# Fitting a minibinder to the helical face of RimI

The surface covered by this binder is a mostly helical face of RimI, the ribosomal protein S18 acetylase from Alkalibacterium. Leucines, an isoleucine and several tyrosines line it, with lysines and arginines around them. The 73-residue minibinder met it with three helices and a long, acidic loop.

Target sequence: MSADTLIYRAIEKKDYAAAAQLIKDTWQYEKVASSNNALHMAYVFLYSSLAHHNFSQVALREGKLAGLILGRTNEVPLKEKRYYLNMGYYLIRLLLTSEGKQAVQSFRRNLQVNQALLKQTYETYDGELTFFAVDASTRQSGIGSHLFHSYLTFMQNEGARTFRLFTDTSCTYAFYESKGMTRIGAVTRRMPFLDKEMSFFLYRGDLQELING

Starting binder: MRDELLKKVKKELSKLPEDDADEFLAAIRSGDDDFDFDFDFDDDDDDTTPDDLEDFVEFLMEAYEEDSDEYFV

Structure prediction before any mutation:
Amino acid sequence: MSADTLIYRAIEKKDYAAAAQLIKDTWQYEKVASSNNALHMAYVFLYSSLAHHNFSQVALREGKLAGLILGRTNEVPLKEKRYYLNMGYYLIRLLLTSEGKQAVQSFRRNLQVNQALLKQTYETYDGELTFFAVDASTRQSGIGSHLFHSYLTFMQNEGARTFRLFTDTSCTYAFYESKGMTRIGAVTRRMPFLDKEMSFFLYRGDLQELING
Amino acid sequence: MRDELLKKVKKELSKLPEDDADEFLAAIRSGDDDFDFDFDFDDDDDDTTPDDLEDFVEFLMEAYEEDSDEYFV
């Protein structure tokens, strides 16, 4: 009849395909690449995030991925070769085509944008929320708030005071402002092929304010 | 171009056990879209470190930096 289970747990290997689809849709990779290369871009992002994460949570509704959050503290977790090797695999798949080479260059440019954002502010932080999204069909269900609160609780338990996140105008960044996060940086870049500009943002969260508000 | 990339990739993968490197290259050639390598990097045959593979990823990220048609302002 209706969904009977809602499960929250750490991400597992069996979730990776669904997580990649959610990442692809959230970052709108199909606006800059074919569906096949957009999926490979999503796997590159996923494995890069996994290589540096020490917090994850998936929300599963009726066994289907409804939301995902990935984050890290500044304490570098033990590096695992499998994440880097799989990231390499999908990078190689991209590099074998002209479109995929452009996709890898886009990753490089995004890293440069993030560095520019960091240089705009003299801020320190104790961690990063690297990815957070919920499936559009599950909005208003409380899943997004649950995942976000679970991340805040994790960071508080780790003794963190602040964290950062990077986002852009293709995402629902108003959620972060509604939770009390502060935009501390912005850059605007022209997107070829889309014939429009995109803004990229750096947000900061202060755990005392976010938890007490 | 493609052969040059695969040649460089093969050289970087030479630190893995031969069977694992061959599997990696075979997956590239077959174009498997659902591949998730779950290698057991046990110590006996494995000369790689996590830092080696991170360096490999950085090499791949830089392999095509100057010939892009794409523009950013």
């Amino acid at each position: 009849m209706s969904a009977d289970t809602l499960i929250y747990r750490a991400i597992e290997k069996k979730d990776y395909a669904a997580a990649a689809q959610l990442i692809k849709d959230t970052w709108q990779y199909e606006k800059v690449a074919s569906s096949n290369n957009a999926l490979h871009m999503a796997y590159v992002f996923l494995y890069s995030s996994l290589a540096h994460h020490n917090f994850s949570q998936v929300a599963l509704r009726e066994g289907k991925l409804a939301g995902l959050i990935l984050g890290r503290t500044n304490e570098v977790p033990l590096k695992e070769k499998r994440y880097y090797l799989n990231m390499g695999y999908y990078l190689i798949r991209l590099l074998l085509t002209s479109e995929g080479k452009q996709a890898v260059q886009s990753f490089r440019r995004n890293l440069q944008v993030n560095q520019a954002l960091l240089k705009q502010t003299y801020e320190t932080y104790d961690g990063e929320l690297t990815f957070f999204a919920v499936d559009a069909s599950t909005r208003q269900s409380g899943i997004g708030s649950h995942l976000f609160h679970s991340y805040l609780t994790f960071m508080q338990n780790e003794g963190a005071r602040t964290f950062r996140l990077f986002t852009d105008t293709s995402c629902t960044y108003a959620f972060y402002e509604s939770k009390g996060m502060t935009r501390i940086g912005a850059v605007t870049r022209r997107m070829p092929f889309l014939d429009k500009e995109m803004s990229f943002f750096l947000y900061r969260g202060d755990l005392q304010e976010l938890i007490n508000g | 171009m493609r052969d040059e990339l695969l040649k460089k990739v093969k050289k970087e993968l030479s630190k893995l056990p031969e069977d694992d490197a061959d599997e990696f290259l075979a997956a590239i050639r077959s174009g498997d879209d659902d591949f998730d390598f779950d290698f057991d990097f046990d110590d006996d045959d494995d000369d790689t470190t996590p830092d080696d593979l991170e360096d490999f990823v950085e090499f791949l990220m830089e392999a095509y930096e100057e010939d892009s048609d794409e523009y950013f302002v």

Every structure and binding outcome here came from computation, not experiment. Each candidate was built on, and compared with, the best design so far, called the reference.

## The helices and the binder's tail

The candidate with L5E, F24H and L60I looked like a far worse binder in the predictions. In the starting design, the binder's Leu5 rested on the target's Leu95, Phe24 on Leu85, Tyr89 and Ile92, and Leu60 on Gly88, Leu91, Ile92 and Leu95. The candidate had no reliable pose. Bringing charge and polarity to this greasy patch may have hurt, but no edit could be blamed individually.

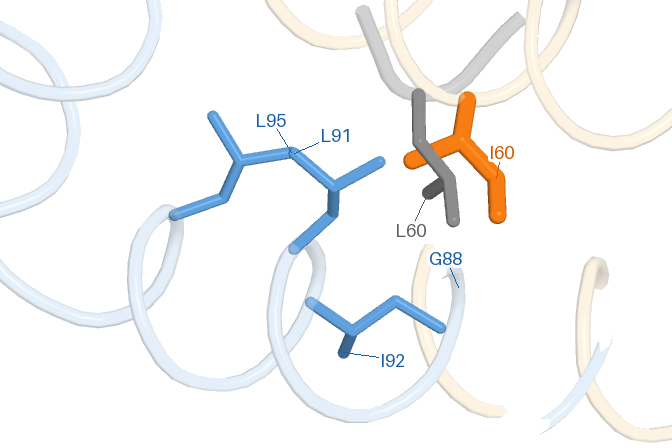
L60I beside the target's Gly88, Leu91, Ile92 and Leu95, with the old side chain gray, the new one orange and target residues blue. In every panel, a dashed line is a polar contact in that particular model; some don't hold up in repeat predictions, and the text doesn't count them.

With Y71H applied, predicted binding stayed about flat. Tyr71, at the end of the binder's third helix, had only grazed the target's Arg190, and histidine found no lasting contact. There was apparently little to lose, and the reference stood.

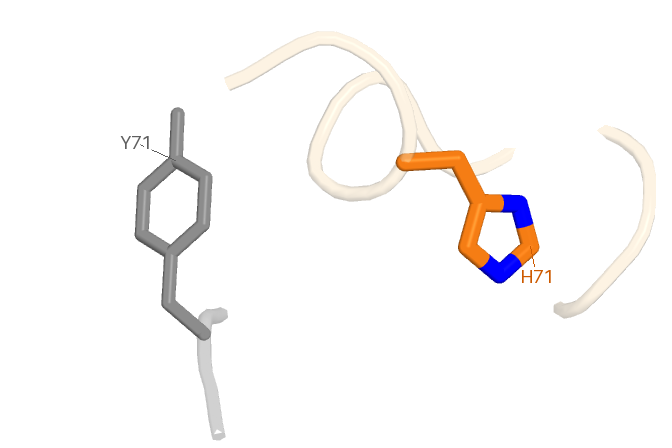
Y71H, with the old binder laid onto the new pose and no target residue near enough to draw.

## The acidic loop and the third helix

Next came D32E, which improved predicted binding and became the reference. Like the aspartate, the longer glutamate in the binder's loop made backbone hydrogen bonds with the target's Tyr89 and Arg93. The change appeared nearby, where the binder's Asp34 gained packing on Tyr43 and a backbone hydrogen bond with Tyr90. The edit may have let the loop settle more closely.

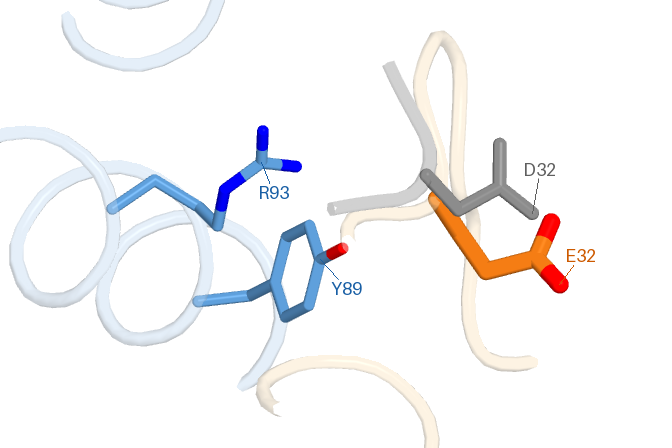
D32E with the target's Tyr89 and Arg93.

V57A made the binder bind worse in the model. Val57, on the third helix, had nestled against the target's Tyr84 and Met87, whereas alanine just brushed Met87 and Leu91. Removing two methyl groups probably left this hydrophobic spot underfilled.

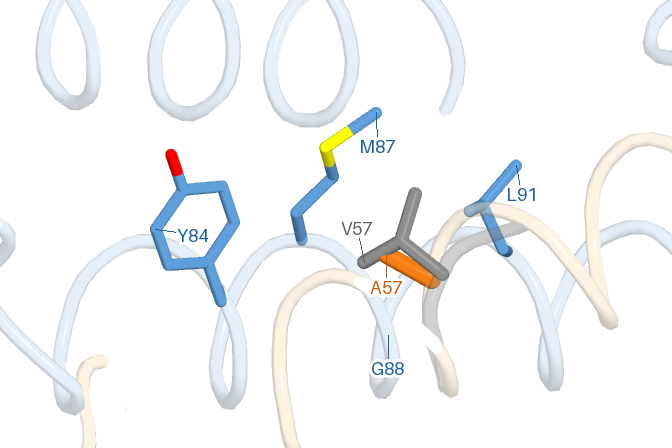
V57A among the target's Tyr84, Met87, Gly88 and Leu91.

The M61L candidate also looked like a weaker binder in the prediction. One helical turn further on, the binder's Met61 had reached the target's Leu91, Phe107 and Arg108. Leucine, branched and shorter, kept only Leu91. That lost reach may have been the cost in this setting, and the edit was not kept.

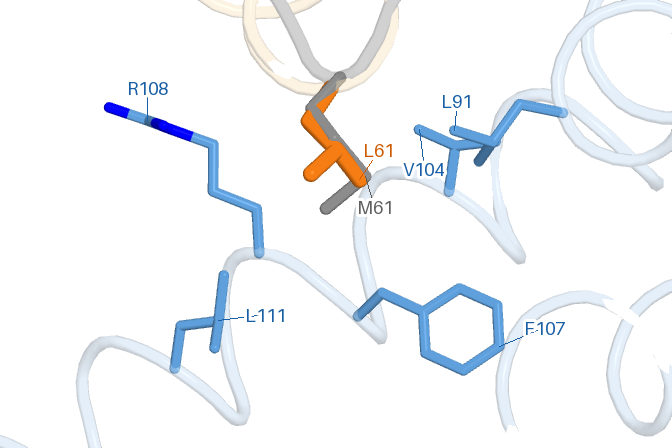
M61L near the target's Leu91, Val104, Phe107, Arg108 and Leu111.

## Polar contacts along the loop

When A27L, D36Y and P50D were applied together, predicted binding fell sharply. The binder's Ala27 had lain against the target's Tyr89 with a backbone hydrogen bond, and Pro50 against Lys79 and Lys81. Asp36 had packed on Lys13 and Tyr16, formed a salt bridge with Lys13, and hydrogen-bonded to Tyr47 and Asn86. Tyrosine cannot supply that negative charge, but with three edits and no trustworthy pose, the cause stayed open.

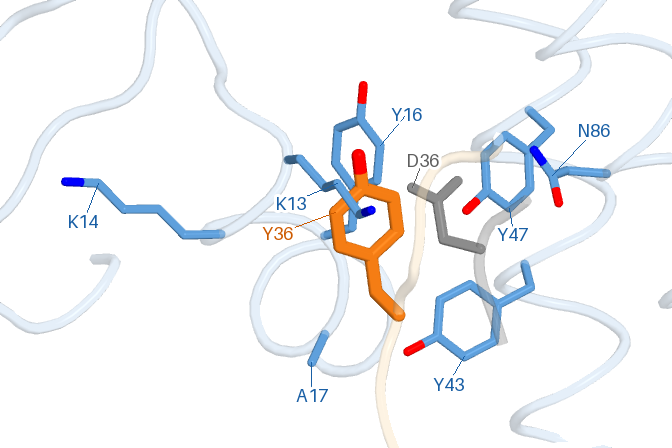
D36Y laid onto the earlier design's pose, with target residues including Lys13, Tyr16, Tyr47 and Asn86.

Then came T48I, which worsened modelled binding. Thr48, in the loop just before the binder's third helix, had hydrogen-bonded to the target's Lys81 through both backbone and side chain. Isoleucine lacks a hydroxyl and kept only the backbone bond. A new salt bridge from the binder's Asp43 to Lys81 apparently did not compensate.

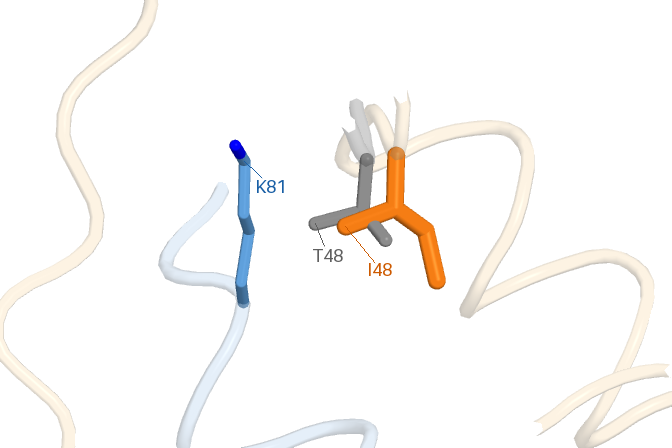
T48I next to the target's Lys81.

Together, D33Y, D36F and Y64S made predicted binding far worse. The binder's Asp33 had offered a hydrogen bond to the target's His40 and a salt bridge to Arg93, Asp36 had held its network around Lys13, and Tyr64 had leaned on Leu95 and Lys101. No dependable pose emerged. Losing two acids and a large packing group could explain this, though their shares were inseparable.

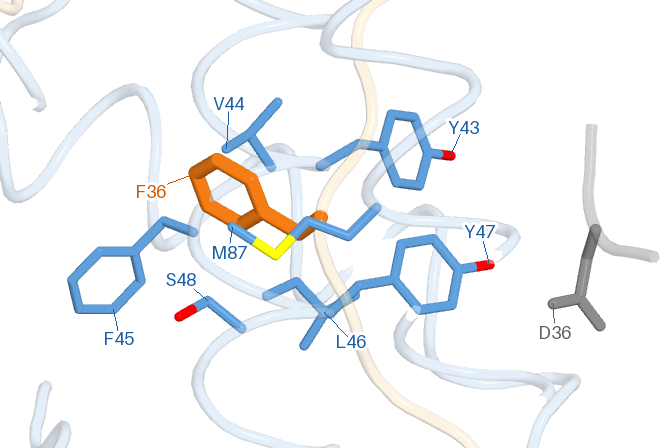
D36F laid onto the earlier design's pose, with target residues including Tyr43, Tyr47 and Met87.

The T48V candidate looked, by computation, like a worse binder than the reference. Valine is nearly threonine's shape, with a methyl in place of the hydroxyl. It too kept only the backbone bond to the target's Lys81, although the binder's Phe37 gained contact with Leu85. Both replacements at this position thus pointed to the missing hydroxyl more than to size.

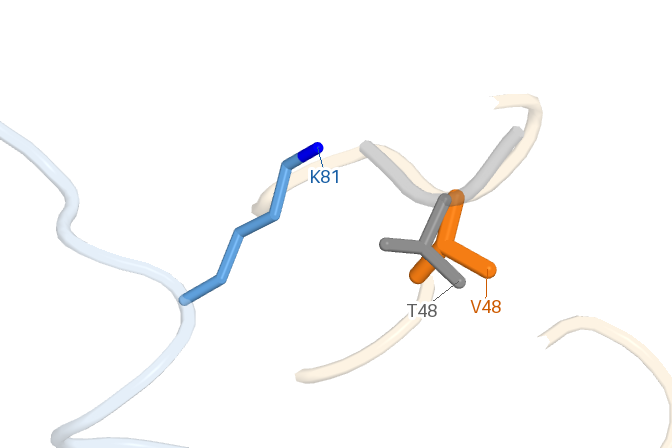
T48V next to the target's Lys81.

With P50N, E70V and F72L applied, predicted binding dropped steeply. At the start of the binder's third helix, Pro50 had packed on the target's Lys79 and Lys81, while asparagine touched Leu78 instead. Glu70 had skimmed Arg189 and Phe72 had rested on it, but neither replacement held a contact. Three binder contacts also vanished elsewhere: Asp36 with Tyr16, the Thr48 side-chain bond to Lys81, and the Asp51 salt bridge to Lys79. Losing proline's rigidity may have disturbed this corner, though that edit was never tested alone.

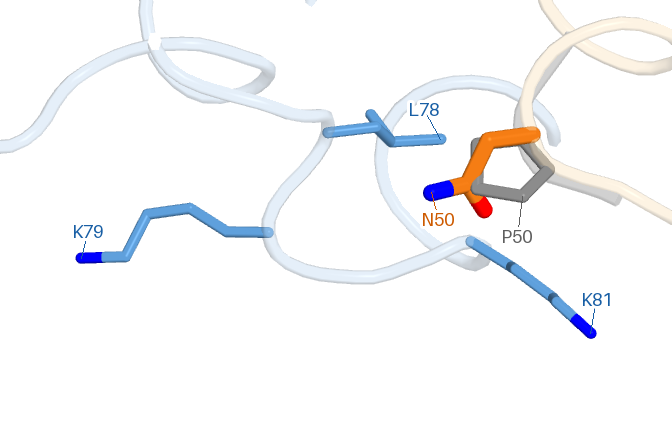
P50N with the target's Leu78, Lys79 and Lys81.

F35V came next, improved predicted binding and joined D32E in the reference. In the preceding reference, the loop's Phe35 had made only a backbone hydrogen bond with the target's Tyr90. Valine kept it and also packed against Tyr89 and Tyr90, although the binder's Asp36 stopped packing on Lys13. A compact, branched side chain seemed to fit beside the two rings better than a third ring did.

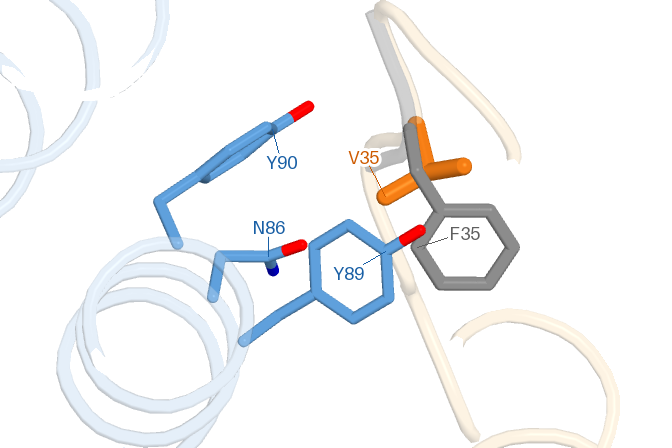
F35V beside the target's Asn86, Tyr89 and Tyr90.

## The helices around the target's Arg108

E62F made the binder bind no differently in the model. Glu62, on the third helix, had hardly reached the target's Arg108, while phenylalanine lay against Arg108 and Leu111. However, the binder's Met61 lost Arg108 and its Tyr64 lost Lys101. Gains and losses may have cancelled, and the reference stood.

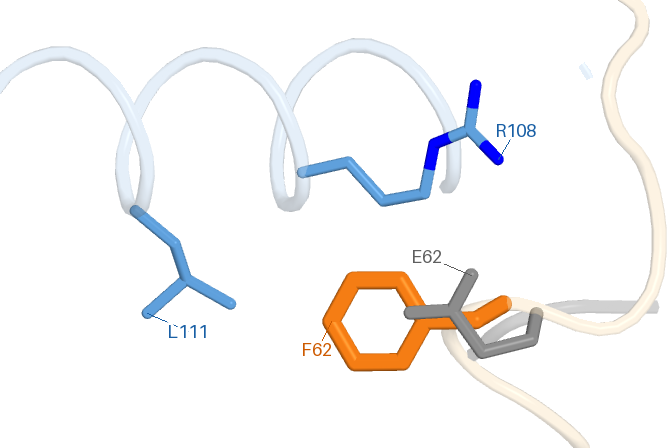
E62F with the target's Arg108 and Leu111.

The E65W candidate looked neither better nor worse in predicted binding. The binder's Glu65 had packed on the target's Arg108. Tryptophan did so too and added Gln105, while the loop's Asp36 regained its packing on Lys13. The indole's extra surface may only have offset the loss of an acid near arginine, and the edit was left behind.

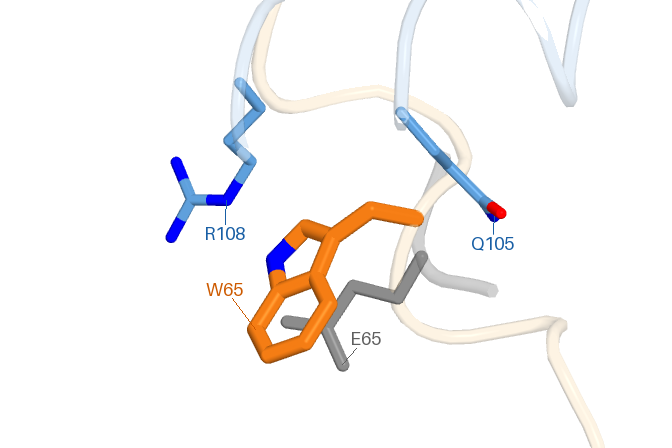
E65W with the target's Gln105 and Arg108.

When Y64F, E65D and Y71E were applied, predicted binding again stayed about level. Without its hydroxyl, the binder's ring at position 64 met the target's Gln105 instead of Lys101. The shorter Asp65 only grazed Arg108, and position 71 had no stable contact before or after. This end of the helix appeared tolerant, and none of these edits was kept.

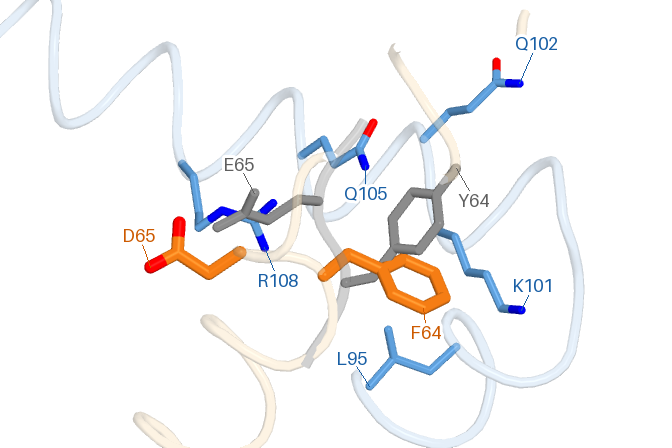
Y64F and E65D near the target's Leu95, Lys101, Gln102, Gln105 and Arg108.

The combination of E12Q, A21L and M61L improved predicted binding and became the reference. Positions 12 and 21, on the binder's first and second helices, held no lasting target contact before or after. Leu61 again kept the target's Leu91 and gave up Phe107 and Arg108. Elsewhere, the binder's Leu13 gained packing on Leu85, Asp36 on Lys13 and Leu53 on Tyr84, while the Asp38 salt bridge to Lys13 and the Thr48 side-chain bond to Lys81 disappeared.

Since M61L alone had fared worse on an earlier reference, its effect may have depended on context, or the other edits may have outweighed it. The edited residues' own contacts did not explain the gain.

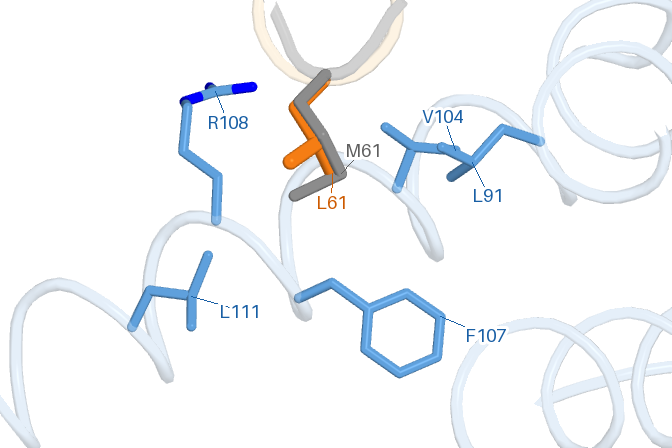
M61L with the target's Leu91, Val104, Phe107, Arg108 and Leu111.

## What this face of RimI wants

The best design overall carried E12Q, A21L, D32E, F35V and M61L. It had a confidently modelled interface and was predicted to bind far better than the start.

Final binder: MRDELLKKVKKQLSKLPEDDLDEFLAAIRSGEDDVDFDFDFDDDDDDTTPDDLEDFVEFLLEAYEEDSDEYFV

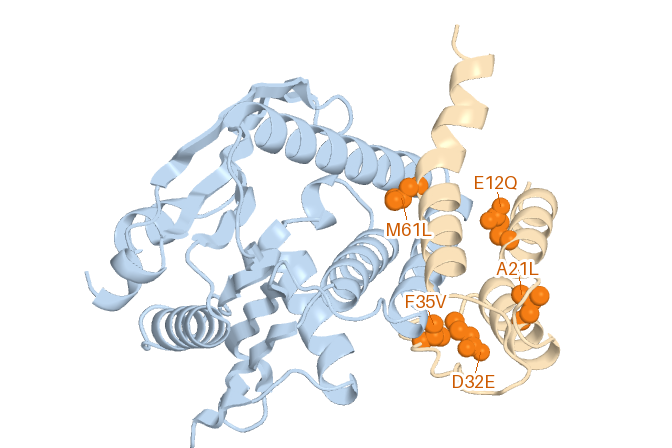
The whole final complex, with the target pale blue, the binder pale orange and side chains that differ from the start as orange spheres.

The predictions favored hydrophobic cover over the target helix from Tyr84 to Leu95, supplied by the binder's Phe24, Ile28, Leu53, Val57 and Leu60. Position 57 preferred valine to alanine. Position 61 packed on Leu91 with either methionine or leucine, though leucine alone was no improvement.

In the binder's loop, the predictions favored glutamate at 32 and a compact valine at 35, against the target's Tyr89 and Tyr90. Threonine at 48 beat both nonpolar replacements, even though its side-chain bond did not persist in the best design. Binder acids matched the basic rim: Asp33 with Arg93, Asp36 with Lys13, Asp46 with Lys81, and Asp51 and Glu54 with Lys79.

Larger rings at binder positions 62 and 65 brought no predicted benefit. The predictions argued most strongly against combinations that made the hydrophobic patch polar, put aromatics in place of Asp33 or Asp36, or replaced Pro50, though each of those warnings rested on several edits made at once.